Editing an antibody Fv against small ribosomal subunit protein uS9

The target was small ribosomal subunit protein uS9: MNGTYSYGTGRRKSAVARVFIKPGSGVITVNNKPVDEFFSRETGRMVVRQPLELTGNLDRFDILVNIHGGGESGQAGAVRHGITRALIDFDATLKPVLSNAGLVTRDAREVERKKVGLRKARRRKQFSKR

The starting Fv was: VH: QVQLVQSGAEVKKPGASVKVSCKAFGYTFTDHAIHWVRQAPGQGLEWVGWINPSTGSTKYAQKFQGRVTMTRDTSISTAYMELSRLRSDDTAVYYCARRGSRAPGGGFAVWGQGTMVTVSS VL: DIQMTQSPSSVSASVGDRVTIACRASQDIYILLNWYQQRPGKAPQLLIYAANKLQSGVPSRFSGSGSGTDFTLTINSLQPEDFATYYCQQLLGLSMTFGGGTKLEIK

Backbone model:
């Protein structure tokens, strides 16, 4: 079943994931490896699958992921974010369940620097990495 | 054109095992998961589990964990469900089913004809 | 585990009647709900997916509505072939739970 892919980019810390989905049987491939080989820790595997579990789609898509940067934790978060955005690209009616679970926005952003009334730190003296 | 054809009825004694087959036609077998759903006489539908035919990976309902094994043979486009240590309350029609390809969250659009499994002493 | 409660368990109706069948989830399942029709001796058939979307080939007299925890299947102007058992099914999470069914009988 070759067809139009739905697409999402995900980011977490320095990890960036480009995620392509199409209808399929639930195969997830990350940088040309099965997802369970790419992510050695169970927590990373669970994080990646969360948006599919929440939408009842574990068995519905074949997913290709190109990922670079970050460590395993950041990579799993980036993939989760990318899958979430790809699912919404495929069917916007999935957004409420995914948004309610907090998966639509980037987890890694430091909330304090985006607080109302003060958009400091970040841009001005940034450079000192965090 | 898309269809699932199951093996015939089985009669088993308590403690035995049964293996039901489900052959797929009219589509690329490895592109869609195969689900199994059962229905005891006069009762409702109960999801048993599913298999990814491309990888062989499975997921089972907690109730059946440890007693059910789902396999497939991709060379003949056939999925199997084996249920062991049968009890009389396993008497049911066992269906294989496939979800539709159109929308995420779509339901089981394709069903096998069902296989009656009778467990009696 | 998400429990699905259907009501009524059975209903008697005449050809031409309008029938409404309810399904309630034990938690918010958003729009992730399907409806099936099962005639005696036959496999179930998908009627409605995503709460309100008609499966291909299903007559327009069938409609679904609802979101969250409360869902409804409506059959307008019943036909003889509509006398069957109807099931809802949730698709949120790891399991796929069916309601207990509603038997629609001619009377």

The site centered on target residues Leu52 to Arg60, where a helix runs into a loop. It was flanked by the loop around Ser25 and a helical patch including Pro96, Val97 and Asn100. Numbering is sequential along each chain, with no antibody scheme applied. Binder residues are marked VH or VL, and all others belong to the target. All structures, and every verdict on whether an edit helped or hurt binding, came from computation rather than measurement. Each trial was compared with the reference, the best design up to that point.

The first trial made VL G93H in CDR-L3, where the glycine shared a backbone hydrogen bond with Glu53. Predicted affinity decreased, and the starting design remained the reference. The variant could not be placed reliably on the target, so it was unclear how the added imidazole interfered.

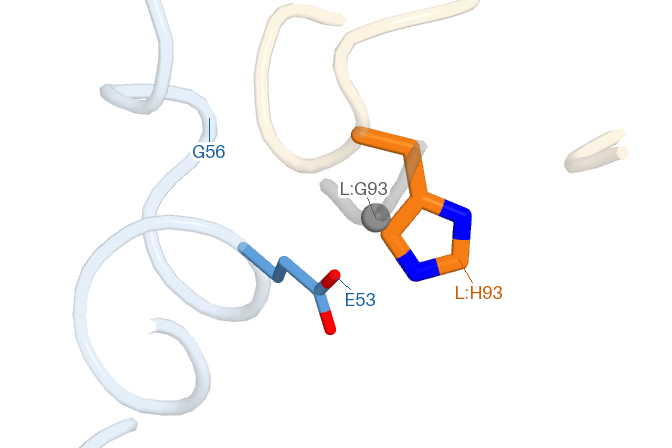
VL G93H overlaid on the reference pose, with the old residue in gray, the new side chain in orange and target Glu53 and Gly56 in blue. The close-ups each come from a single predicted structure, whose polar contacts are dashed; the description keeps to bonds found in a majority of the models.

The next trial combined VH A33D and VH A103R. In CDR-H1, VH Ala33 rested against Asp59, while in CDR-H3 the backbone of VH Ala103 hydrogen-bonded to Arg60. The modelled interaction got much weaker, and no dependable pose emerged. Each edit put a charge beside a like charge on the target, so repulsion was plausible at either position.

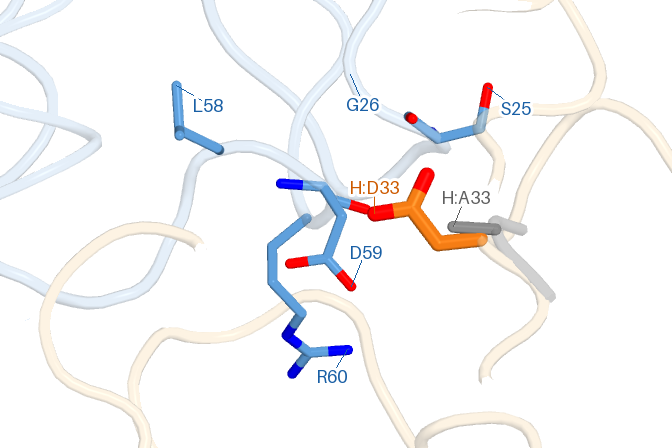
VH A33D overlaid on the reference pose near target Leu58, Asp59 and Arg60.

VL L92D replaced a CDR-L3 leucine that lay against Leu54. This was predicted to destabilize the complex greatly. The new contacts were uncertain, but aspartate is costly to strip of water and probably made a poor partner for a hydrophobic side chain.

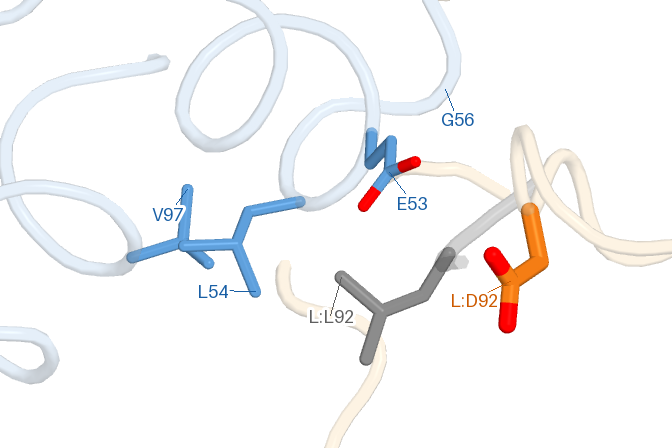
VL L92D overlaid on the reference pose near target Glu53, Leu54 and Val97.

VL L91D and VL L94N were then tried together. VL Leu91 only grazed Thr55 and Gly56, whereas VL Leu94 packed against Glu53. Predicted affinity fell sharply, leaving no trustworthy structure. The loop had lost hydrophobic surface and gained a negative charge near an acidic stretch of the target. Either could have mattered, and the trial did not separate the edits.

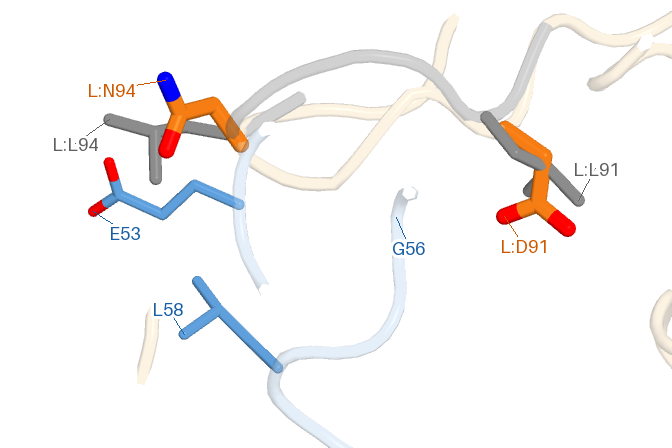
VL L91D and VL L94N overlaid on the reference pose near target Glu53, Gly56 and Leu58.

In CDR-H3, VH G100R and VH G106D replaced glycines that each brushed Arg60. The result was a far weaker modelled interaction with an uncertain pose. The new arginine may have repelled Arg60, or the loop may have needed the small size and backbone freedom of glycine.

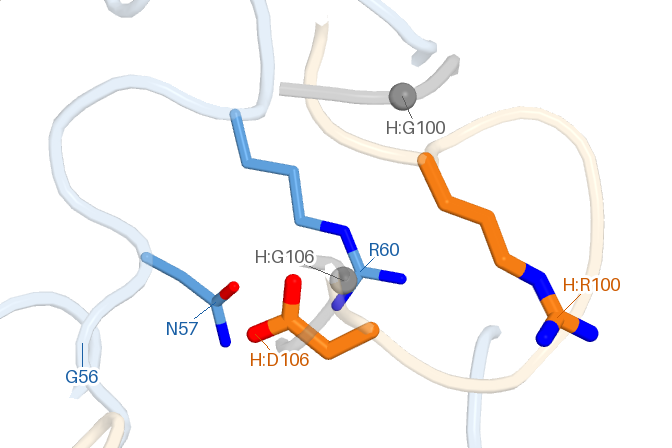
VH G100R and VH G106D with target Gly56, Asn57 and Arg60.

VL G93E returned to the glycine whose backbone bonded to Glu53. Predicted affinity decreased substantially. No reliable contacts were available, but a carboxylate next to Glu53 would be expected to repel it, which could explain why glutamate fared worse than histidine had.

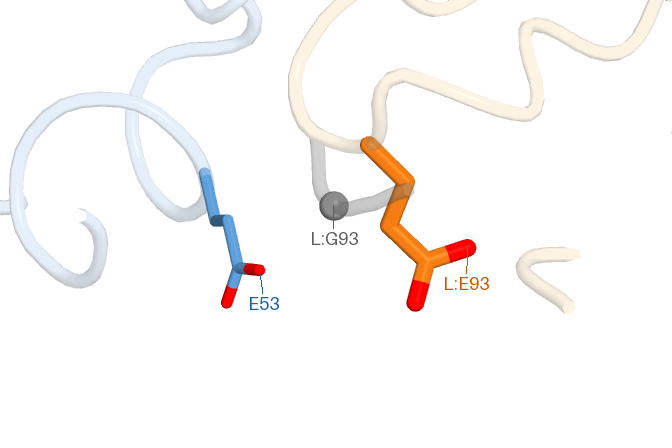
VL G93E overlaid on the reference pose beside target Glu53.

VH D31S changed a CDR-H1 aspartate that made a backbone hydrogen bond with Ser25 and sat near the like charge of Asp62. The edit was predicted to destabilize the complex. Removing an apparent repulsion therefore did not help, and without a credible pose the loss went unexplained.

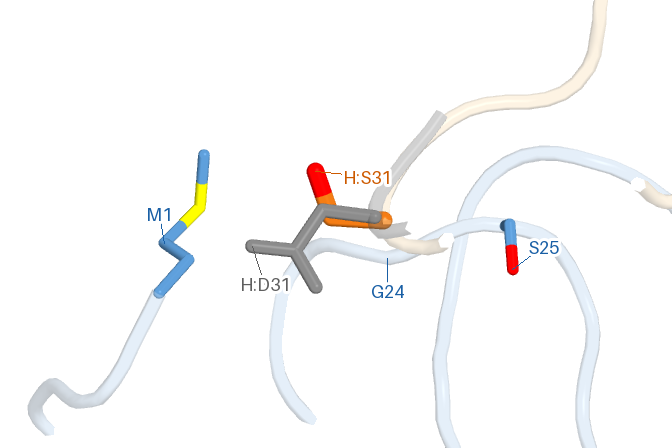
VH D31S overlaid on the reference pose near target Gly24 and Ser25.

The following trial paired VH H32S with VL L94N. VH His32 had only marginal contact with Ser25, and VL Leu94 lay against Glu53. Predicted affinity increased greatly, and both edits were carried into the new reference. VH Ser32 only skimmed Gly24 and Ser25. VL Asn94 formed a backbone hydrogen bond with Glu53 and packed against both Glu53 and Leu58, while VL Gly93 gained a backbone bond to Leu54.

Closer main-chain pairing between CDR-L3 and the end of the target helix was a likely reason, although neither edit was tested alone. The same asparagine had appeared in a losing pair with VL L91D, a reminder that a poor double edit does not rule out each of its parts.

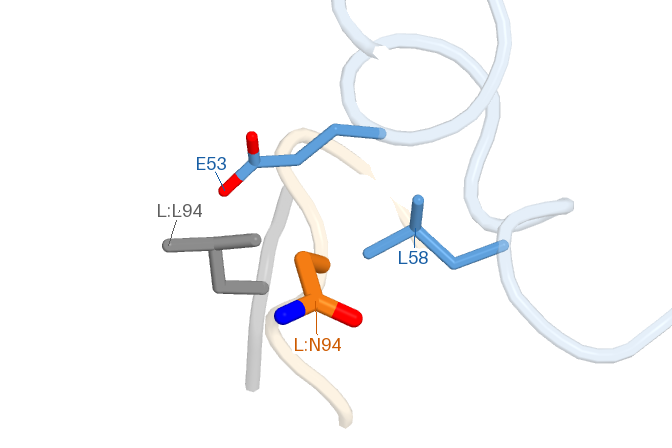
VL L94N with target Glu53 and Leu58.

VL L91Q altered a leucine that now lightly touched Leu54, Thr55 and Gly56. The modelled interaction became much weaker. VL Gln91 did hydrogen-bond to the backbone of Thr55, and its own backbone bonded to Gly56. However, VL Asn94 lost its backbone bond to Glu53, which paired with VL Gly93 instead. The added bonds may have come at the price of shifting the loop out of a better alignment.

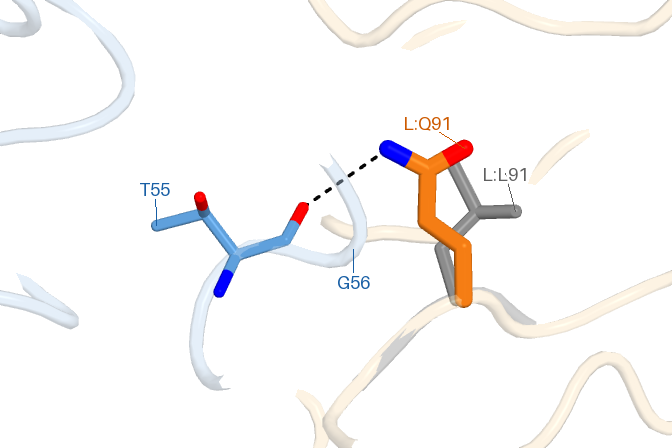
VL L91Q with target Thr55 and Gly56.

Next came VH D31H with VL K53D. VH Asp31 still bonded to the Ser25 backbone and lay near Asp62, and VL Lys53 in CDR-L2 just reached target Asp91 and Thr93. Together they were predicted to destabilize the complex severely, and the pose was unresolved. Reversing the lysine's charge near target Asp91 could have introduced repulsion, though replacing VH Asp31 had already been unfavorable by itself.

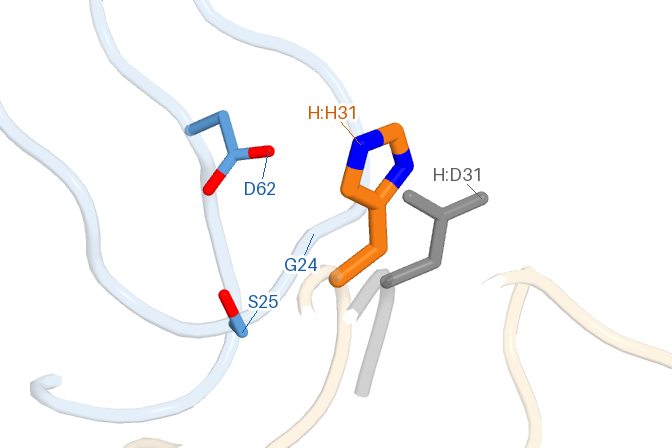
VH D31H overlaid on the reference pose near target Gly24, Ser25 and Asp62.

VL L32N and VL G93N changed a CDR-L1 leucine resting on Thr55 and the glycine bonded to the Leu54 backbone. A large drop in predicted affinity followed. VL Asn32 hydrogen-bonded to the backbone of Leu54, and VL Asn93 made a backbone bond with Glu53. Meanwhile, packing was lost between VH Pro104 and target Asp91, VL Tyr30 and Pro96, and VL Asn94 and Glu53. The polar contacts apparently failed to compensate for a looser fit across the site.

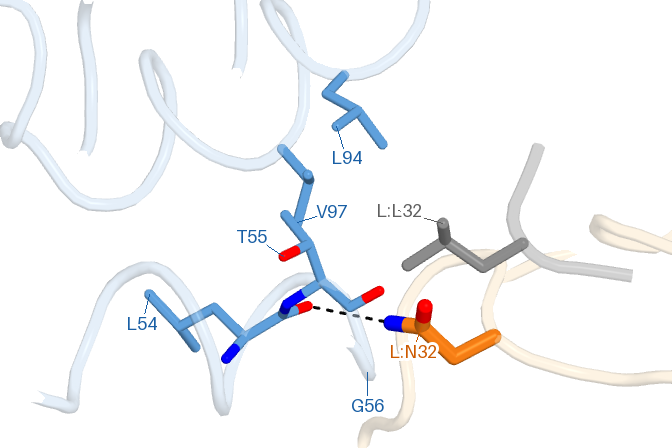
VL L32N with target Leu54, Thr55 and Val97.

VH W50I was combined with VL M96L. In CDR-H2, VH Trp50 covered Leu58 and Asp59, while VL Met96 made glancing contact with Asp59. The modelled interaction weakened greatly. VH Ile50 reached Asp59 but not Leu58, and VL Leu96 had no consistent target contact. The backbone bonds from VL Gly93 to Leu54 and VL Asn94 to Glu53 disappeared, and VH Asp31 no longer sat near Asp62. The broad indole may have helped seat the target against CDR-L3, although the methionine could also have supported that loop.

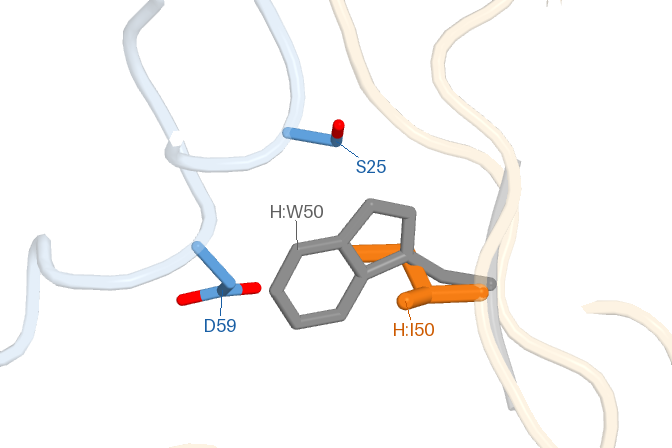
VH W50I near target Ser25 and Asp59, with the reference binder overlaid on the variant's pose.

VL G93F again replaced the glycine that shared a backbone bond with Leu54. The edit was predicted to stabilize the complex, and this variant became the reference. VL Phe93 made backbone bonds with both Glu53 and Leu54 and also packed against Leu54, although VH Pro104 lost its packing against target Asp91. The position evidently had room for a side chain. A nonpolar ring probably suited Leu54 better than the more polar histidine, glutamate or asparagine, though asparagine had only been tried in a pair.

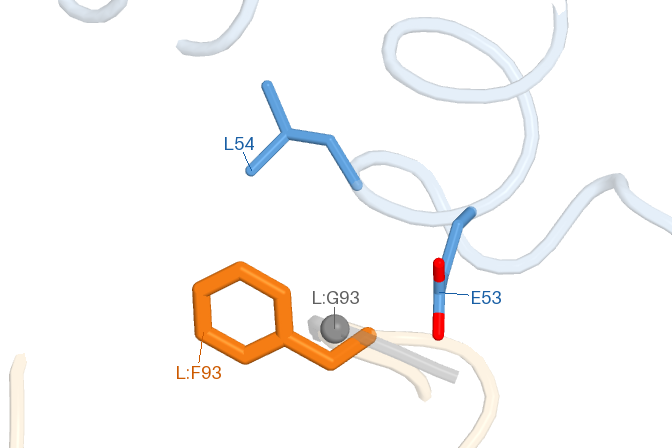
VL G93F with target Glu53 and Leu54.

VL L92N changed the neighboring leucine, which also leaned on Leu54. Predicted affinity decreased steeply, so the edit was dropped. There was no reliable pose to inspect. Still, neutral asparagine had fared badly just as aspartate had, suggesting that lost hydrophobic packing mattered even without an added charge.

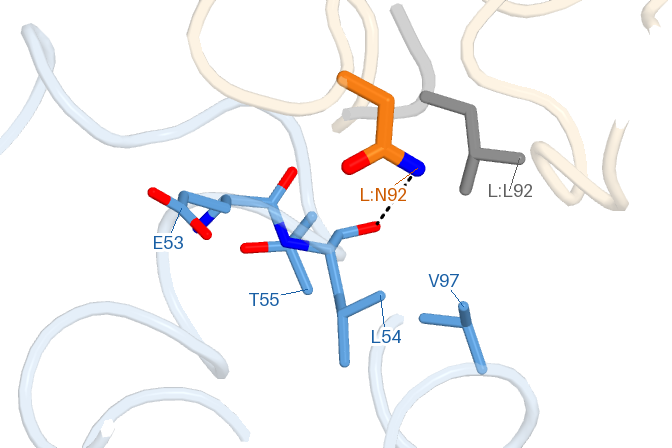
VL L92N with target Leu54, Thr55 and Val97.

The best design overall carried VH H32S, VL G93F and VL L94N: VH: QVQLVQSGAEVKKPGASVKVSCKAFGYTFTDSAIHWVRQAPGQGLEWVGWINPSTGSTKYAQKFQGRVTMTRDTSISTAYMELSRLRSDDTAVYYCARRGSRAPGGGFAVWGQGTMVTVSS VL: DIQMTQSPSSVSASVGDRVTIACRASQDIYILLNWYQQRPGKAPQLLIYAANKLQSGVPSRFSGSGSGTDFTLTINSLQPEDFATYYCQQLLFNSMTFGGGTKLEIK

Its predicted affinity was far higher than that of the start, and its interface was modelled with confidence. In that model, VL Asn94 also hydrogen-bonded to the backbones of Asn57 and Leu58, and VH Lys59 formed a salt bridge with Glu53.

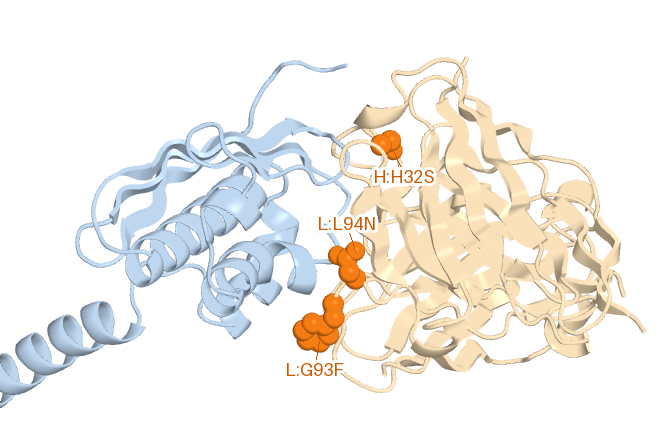
The whole final complex, with the target in pale blue, the binder in pale orange and the side chains from VH H32S, VL G93F and VL L94N as orange spheres.

For this target, the predictions favored a CDR-L3 that paired its backbone with Glu53 and Leu54 and covered Leu54 with hydrophobic side chains, here VL Leu92 and VL Phe93. Beside them, they favored a small amide able to bond to the target's backbone, VL Asn94, whose benefit was seen together with VH Ser32. Further packing came from VL Leu32 on Thr55 and from aromatic rings: VH Trp50 on Leu58 and Asp59, and VL Tyr30 on Pro96, Val97 and Asn100.

The polar side of the modelled interface rested on VH His35 and VH Arg99 at Asp59, VH Thr30 and VH Asn52 at Ser25, and the CDR-H3 backbone at Arg60, though no trial isolated those contacts. The predictions argued against adding like charges near Glu53, Asp59 or Arg60, making VL Leu91 or VL Leu92 polar, replacing VH Asp31 merely because it neighbored Asp62, and trading established packing for extra hydrogen bonds.